The target is a DUF736 domain-containing protein from Alphaproteobacteria: MATIGTFSQKEGKWTGTIRTMTINVKAQMVPVAEPVEDGPAFRIFAGGAELGAAWREESKDGETPYLAVKLDDPGFDKPIRAAFFEKEEDGSGVLVWNRQKLN

The starting binder is a nanobody, numbered sequentially rather than by an antibody scheme: EVQLVESGGGLVQPGGSLRLSCAASGFLVRENFMSWVRQAPGKGLEWIGRITIVALLAYNPSLKSLVTISRDNSKNTLYLQMNSLRAEDTATYYCAKDILIIDSSGLEPLMDYWGQGTTVTVSS

Predicted complex (target, then binder):
């Protein structure tokens, strides 16, 4: 499991950095003003480019709420799927990623 | 090398309380999802609860009134406080380091590394 982003919240908007070996961008998660059922809760931007979106979900066992994040760009080999967790203590959050094992 | 060592088990009377410890090495507890799980004699595994990297707690609904999970990041140690113990709580208790499976179907926490366990016996 890798932390690939750290964010802080102000007035419902998350601002932070996504950092990997090949990605190093300042990013924003902007709340959707009129969210629809099963639609994203946030749109994700780096500068003027939209990178993706985030949906409020629960883990498969139903016990852990998180934001399901999907990032995609023409420069990616495939979409990046990640999970975002809010730290209740200080209004910060972390974006985590994990490579699935191959059989 | 990832290692988890549970301690604090023993004999306790019904209605009693007990705090279990899980000393971790080879990784930081604060940077991982951590779970407690138990296995009663002759039974399957029963998940007790989880603490996330942001200290969010989740519990098995059938156990949530009896247990409290906490951690001490300065000691790299996970704890399980158990209260109002019953004979049916007799089990071997394990802590586990979770790995997260994150794909198009969602997020699945999976207990990846386990300790050897500590045995709790609730008997008069």
């Amino acid at each position: 499991m890798a932390t690939i982003g750290t964010f802080s919240q102000k007035e419902g908007k998350w601002t932070g950095t996504i950092r990997t070996m090949t990605i190093n961008v300042k990013a924003q998660m902007v709340p959707v003003a009129e969210p629809v059922e099963d639609g994203p809760a946030f749109r994700i931007f780096a500068g003027g480019a939209e990178l993706g979106a985030a949906w409020r979900e629960e883990s498969k066992d139903g016990e852990t709420p998180y934001l399901a994040v999907k990032l995609d760009d023409p420069g990616f080999d495939k979409p990046i799927r990640a999970a975002f967790f809010e730290k209740e203590e200080d209004g910060s959050g972390v974006l985590v990623w994990n490579r699935q094992k191959l059989n | 090398e990832v290692q988890l060592v549970e301690s604090g088990g023993g004999l306790v009377q019904p209605g009693g309380s007990l705090r279990l410890s899980c000393a971790a090495s080879g990784f930081l507890v604060r940077e991982n999802f951590m779970s407690w799980v138990r296995q009663a004699p002759g039974k399957g595994l029963e998940w007790i609860g989880r603490i996330t990297i942001v200290a969010l707690l989740a519990y098995n609904p059938s156990l949530k009134s009896l247990v409290t999970i906490s951690r001490d990041n300065s000691k790299n140690t996970l704890y399980l406080q158990m209260n109002s113990l019953r004979a049916e709580d007799t089990a071997t208790y394990y802590c586990a380091k979770d790995i997260l499976i994150i794909d198009s179907s969602g997020l699945e926490p999976l207990m990846d590394y386990w300790g050897q366990g500590t045995t709790v016996t609730v008997s008069s």

The site combines strands bearing the target's Pro65, Tyr66, Phe85, Val94 and Val96 with a charged loop running from Ser59 to Thr64. The target's Met1 and Asn98 also take part. The nanobody meets this surface mostly through CDR2 and CDR3. All structures and effects described here come from a prediction model, so real binding may differ.

The first variant, F33I, is predicted to destabilize the complex. In CDR1, Phe33 rests against the target's Thr64 and Phe85, whereas isoleucine leaves the model unable to place the binder reliably. A flat ring probably fits here better than a smaller, branched side chain, and Phe33 stays.

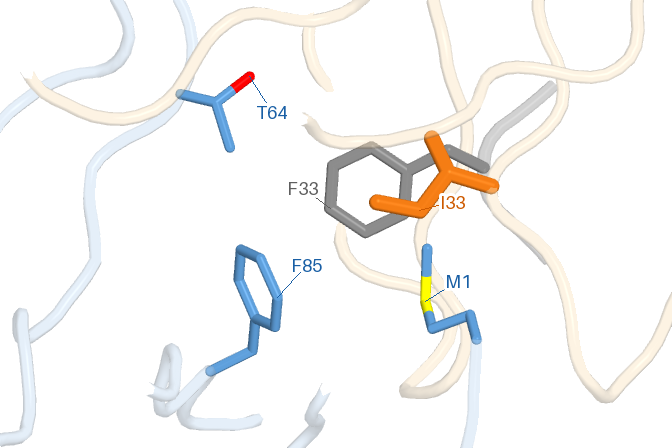
F33I near the target's Met1, Thr64 and Phe85, with the old side chain in gray, the new one in orange and target residues in blue. Each close-up shows one of several predicted models, with close polar atoms joined by dashes; the text follows the consensus of the predictions, so the two can differ.

V54Y, in CDR2, is also expected to destabilize the complex. Valine lies against the target's Phe85, Glu86 and Lys87. Tyrosine may be too bulky and rigid for that spot, though there is no dependable pose to confirm it. The starting sequence remains the working design.

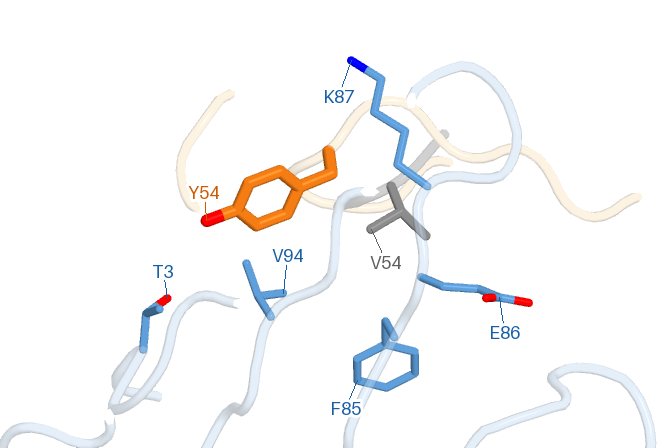
V54Y beside the target's Phe85, Glu86, Lys87 and Val94.

With L56Y, the prediction is a large stabilization. Both leucine and tyrosine at this CDR2 position touch the target's Pro65, so the contacts alone don't explain the gain. A longer side chain with a polar tip may cover the proline while suiting its polar surroundings. Tyr56 joins the working design.

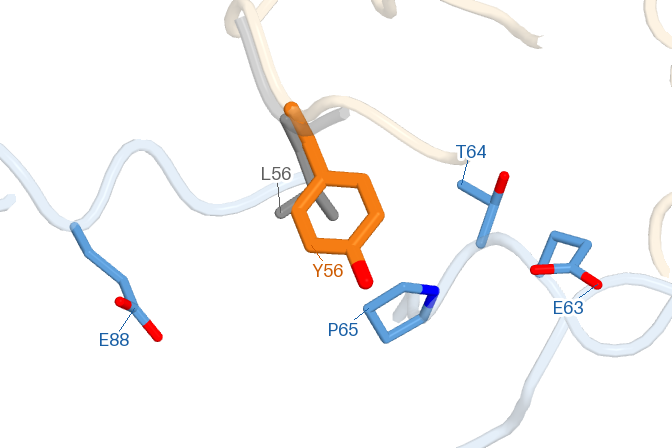
L56Y with the target's Glu63, Thr64, Pro65 and Glu88.

S105G leaves predicted stability about where it was. Glycine gives up this CDR3 serine's hydrogen bond to the target's Lys60 and only grazes the lysine, which suggests the bond is worth little. Serine is kept.

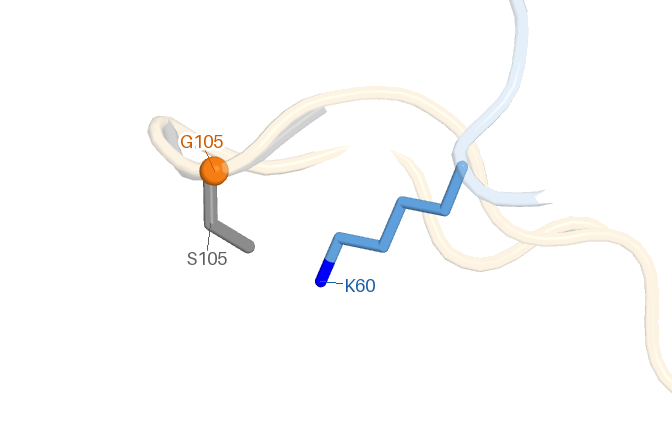
S105G next to the target's Lys60.

Combining Y56L, S104D and E108Q is predicted to destabilize the complex sharply. In CDR3, Asp104 adds a salt bridge to the target's Arg81, which serine simply lay against, and Gln108 touches the target's Lys60 as glutamate did. Leu56 still meets the target's Pro65, but it undoes the earlier gain and is the likeliest cause. None of the three is retained.

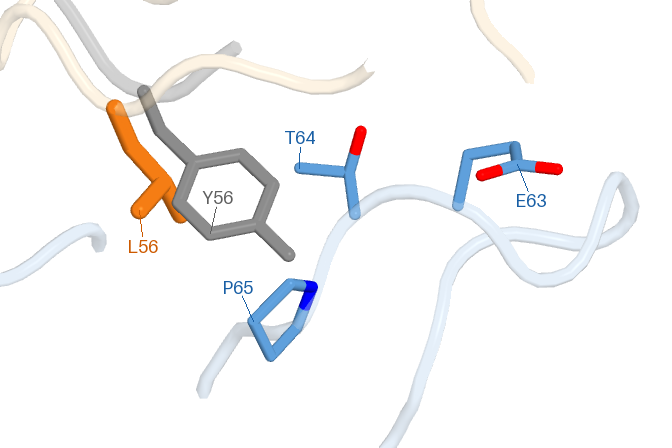
Y56L near the target's Glu63, Thr64 and Pro65.

Together, N32F, A58S and D98E are predicted to stabilize the complex, and all three enter the working design. In CDR1, Phe32 settles against the target's Met1, which asparagine hardly reached, a reasonable pairing of nonpolar groups. Ser58 keeps alanine's contact with the target's Glu63, and neither acid at binder position 98 has a lasting target partner. The binder's Pro109 also picks up the target's Asp61. This variant cannot show which substitution matters.

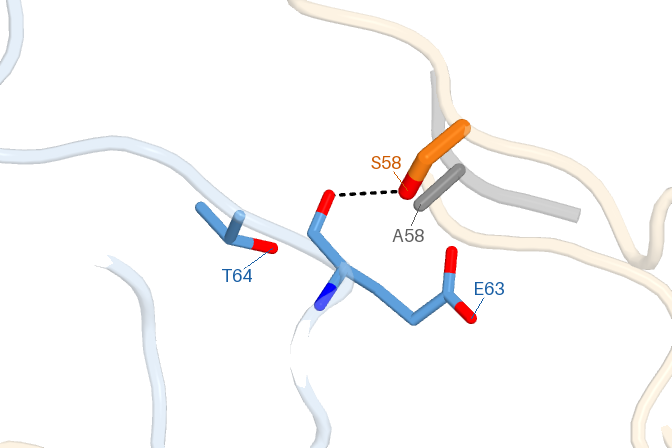
A58S beside the target's Glu63 and Thr64.

S105D makes no appreciable difference to computed stability. An aspartate might seem a natural partner for the target's Lys60, but it scarcely reaches it. Serine's hydrogen bond disappears, as does the contact between the binder's Glu108 and that lysine. The working design keeps Ser105.

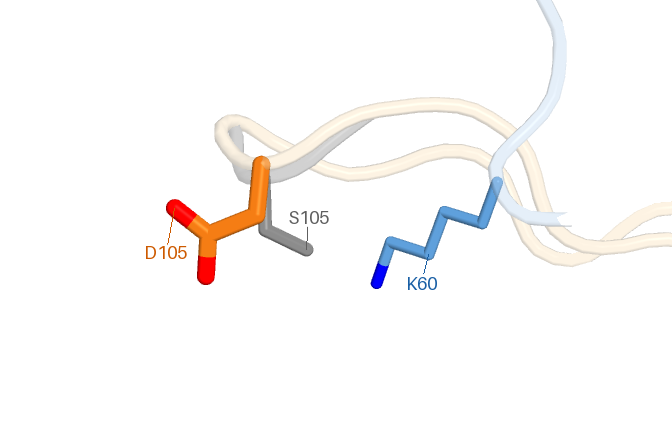
S105D with the target's Lys60.

The CDR3 substitutions L100R, L107W and P109A are predicted to destabilize the complex severely, and are dropped. Beforehand, Leu100 touches the target's Met1 and Phe85, Leu107 its Ser59, Tyr66 and Phe85, and Pro109 its Ser59 and Asp61. Afterward, no trustworthy arrangement emerges. Charge on a nonpolar patch, extra bulk and a looser loop could each contribute.

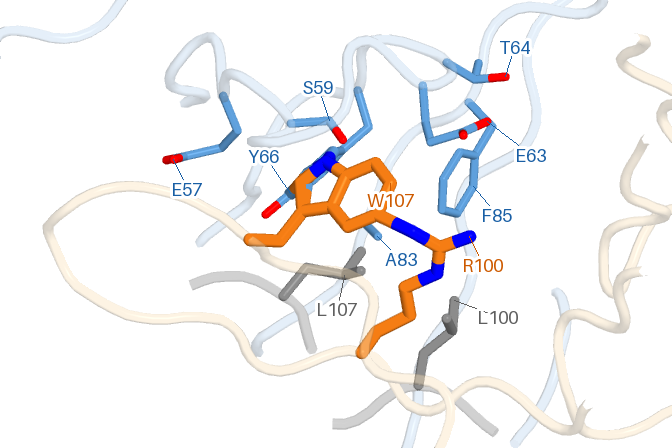
L107W and L100R among target residues including Ser59, Thr64, Tyr66 and Phe85.

Y56R comes out roughly neutral in the prediction. Arginine preserves the contact with the target's Pro65 and adds a hydrogen bond to the backbone of its Glu63, while the binder's Ile102 loses touch with the target's Arg81. A ring is apparently optional here if the side chain is long and polar at its end. Tyr56 stays.

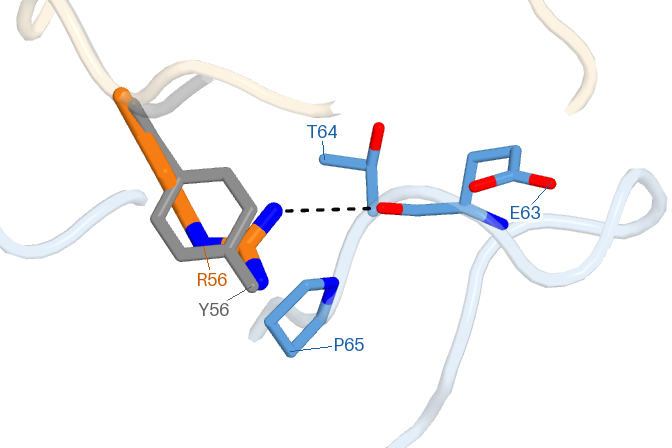
Y56R near the target's Glu63, Thor64 and Pro65.

A large destabilization is predicted for V54M, I101L and L107V together. Met54 keeps valine's partners and extends to the target's Ser92, Gly93 and Val94, while binder residue 101 still only brushes the target's Asn98. Val107 retains the backbone hydrogen bonds but loses leucine's packing against the target's Ser59 and Phe85. That loss may be responsible, or methionine may crowd its neighbors. The working design is unchanged.

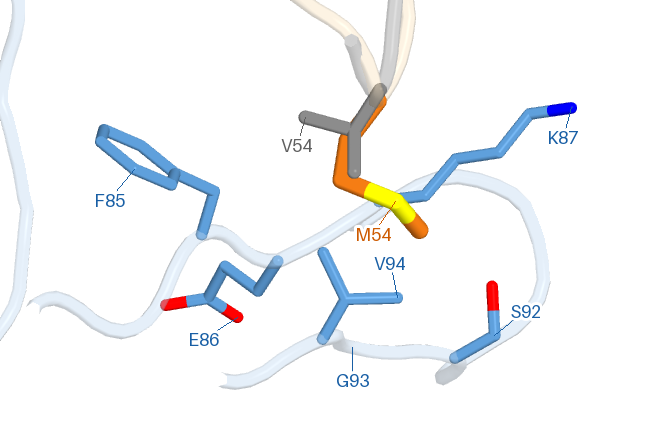
V54M with the target's Phe85 to Lys87 and Ser92 to Val94.

On its own, L107F is predicted to destabilize the complex greatly. Phenylalanine keeps all of leucine's contacts and adds the target's Thr64, and the binder's Asp103 gains a salt bridge to the target's Lys60. However, the binder's Ile53 parts from the target's Phe85, and Pro109 from the target's Ser59 and Asp61. The ring seems to fit only by disturbing nearby packing, and leucine remains.

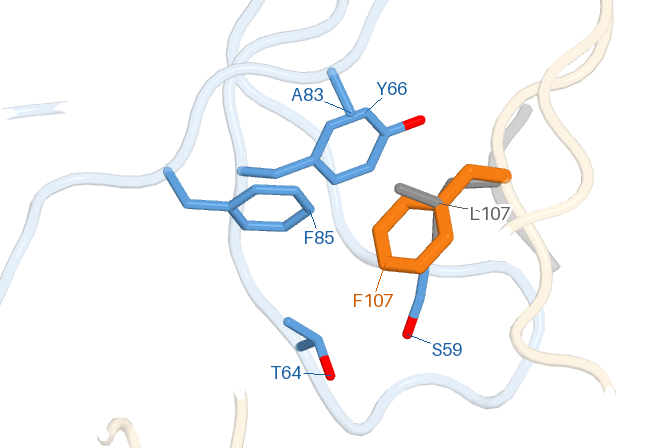
L107F amid the target's Ser59, Thr64, Tyr66, Ala83 and Phe85.

L28A has essentially no effect on modelled stability and is not adopted. Neither side chain at this CDR1 position makes a persistent contact with the target, so there is probably little to lose by trimming it.

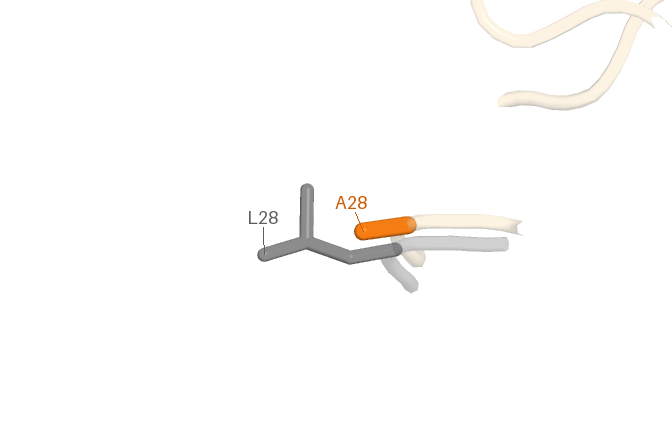
L28A, with no target residue close enough to draw.

I99N is predicted to stabilize the complex. Isoleucine at this CDR3 position has no steady partner across the interface, whereas asparagine forms a hydrogen bond with the target's Asn98. Amides can both donate and accept such bonds, and this pairing plausibly explains the gain, despite the binder's Ile102 losing contact with the target's Arg81. Asn99 is carried into the working design.

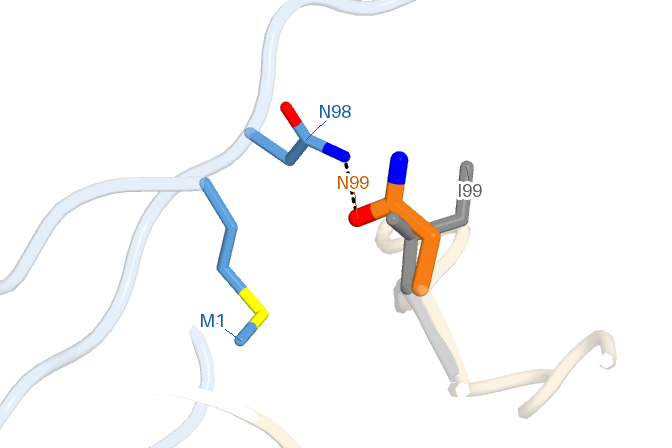
I99N beside the target's Met1 and Asn98.

Reverting position 58 with S58A leaves the complex about as stable in the model. Both small residues sit against the target's Glu63, hinting that A58S contributed little to the earlier triple substitution. Ser58 stays in place.

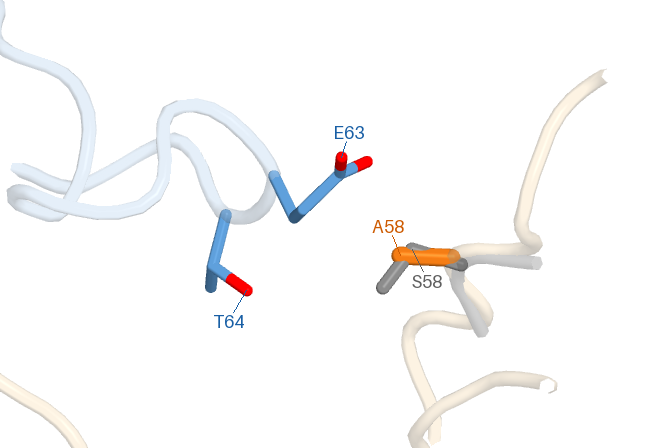
S58A next to the target's Glu63 and Thor64.

The variant carrying L28T, Y56F and E98D is expected to destabilize the complex and is set aside. Binder positions 28 and 98 still lack steady target contacts, and Phe56 still meets the target's Pro65. Elsewhere, Ser58 gains a hydrogen bond to the backbone of the target's Glu63, while Pro109 loses the target's Asp61. The missing tyrosine hydroxyl or the shorter acid could matter, but the contacts don't settle it.

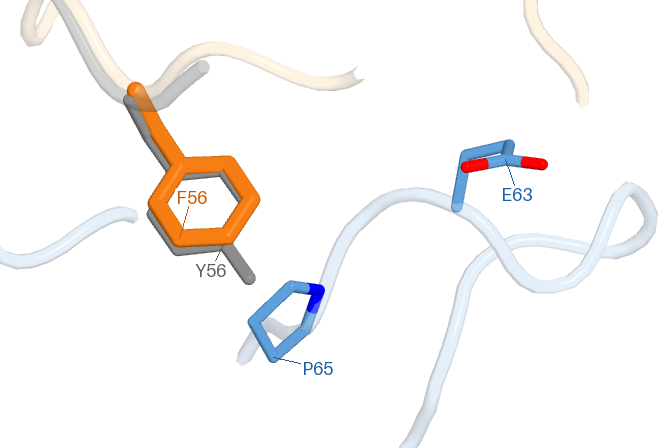
Y56F with the target's Glu63 and Pro65.

With L28T, F32N and N99Y, predicted stability holds about level, and the working design stands. Thr28 stays clear of the target, and Asn32 gives up most of the contact with the target's Met1. Tyr99 trades asparagine's hydrogen bond for one to the backbone of the target's Arg99, and lies against its Asn98 and Lys101. The binder's Ser104 and Pro109 each lose a contact, so gains and losses may cancel.

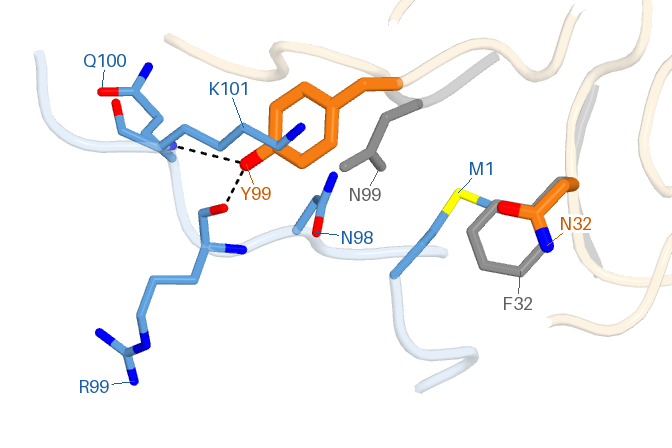
N99Y and F32N near the target's Met1 and Asn98 to Lys101.

The best design overall carries N32F, L56Y, A58S, D98E and I99N. Its interface is modelled with confidence, and its complex is predicted to be far more stable than the starting one. Its sequence is: EVQLVESGGGLVQPGGSLRLSCAASGFLVREFFMSWVRQAPGKGLEWIGRITIVAYLSYNPSLKSLVTISRDNSKNTLYLQMNSLRAEDTATYYCAKENLIIDSSGLEPLMDYWGQGTTVTVSS

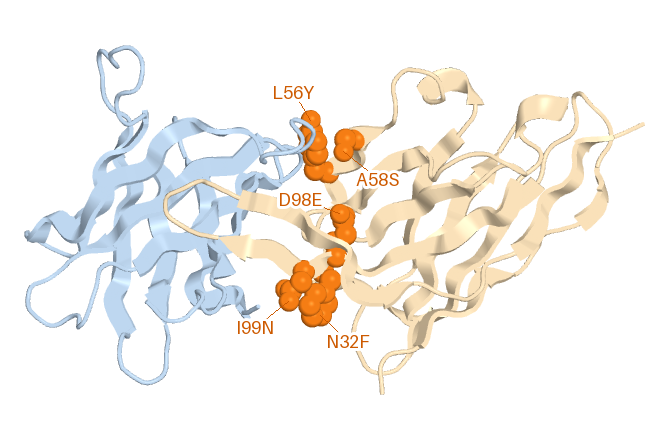
The final complex, with the target in pale blue, the binder in pale orange and side chains that differ from the start as orange spheres.

Against this target, the predictions favor closely fitted nonpolar side chains around its Phe85, supplied by the binder's Phe33, Ile53, Val54, Leu100 and Leu107. The binder's Arg50, paired with the target's Asp61, and Ile102, lying on the target's strands, also belong to the interface but are untested. The clearest predicted gains come from a long, polar-tipped residue at binder position 56, tyrosine or arginine, over the target's Pro65, and from a hydrogen-bonding residue at position 99 near the target's Asn98. Phe32 and Glu98 are supported only as part of a group, while binder positions 28, 58 and 105 tolerate the single substitutions tried.

The predictions argue against isoleucine at binder position 33, leucine at 56, tyrosine at 54 and an aromatic ring at 107. They also caution against chasing extra contacts or salt bridges at the expense of the existing fit around the target's Phe85.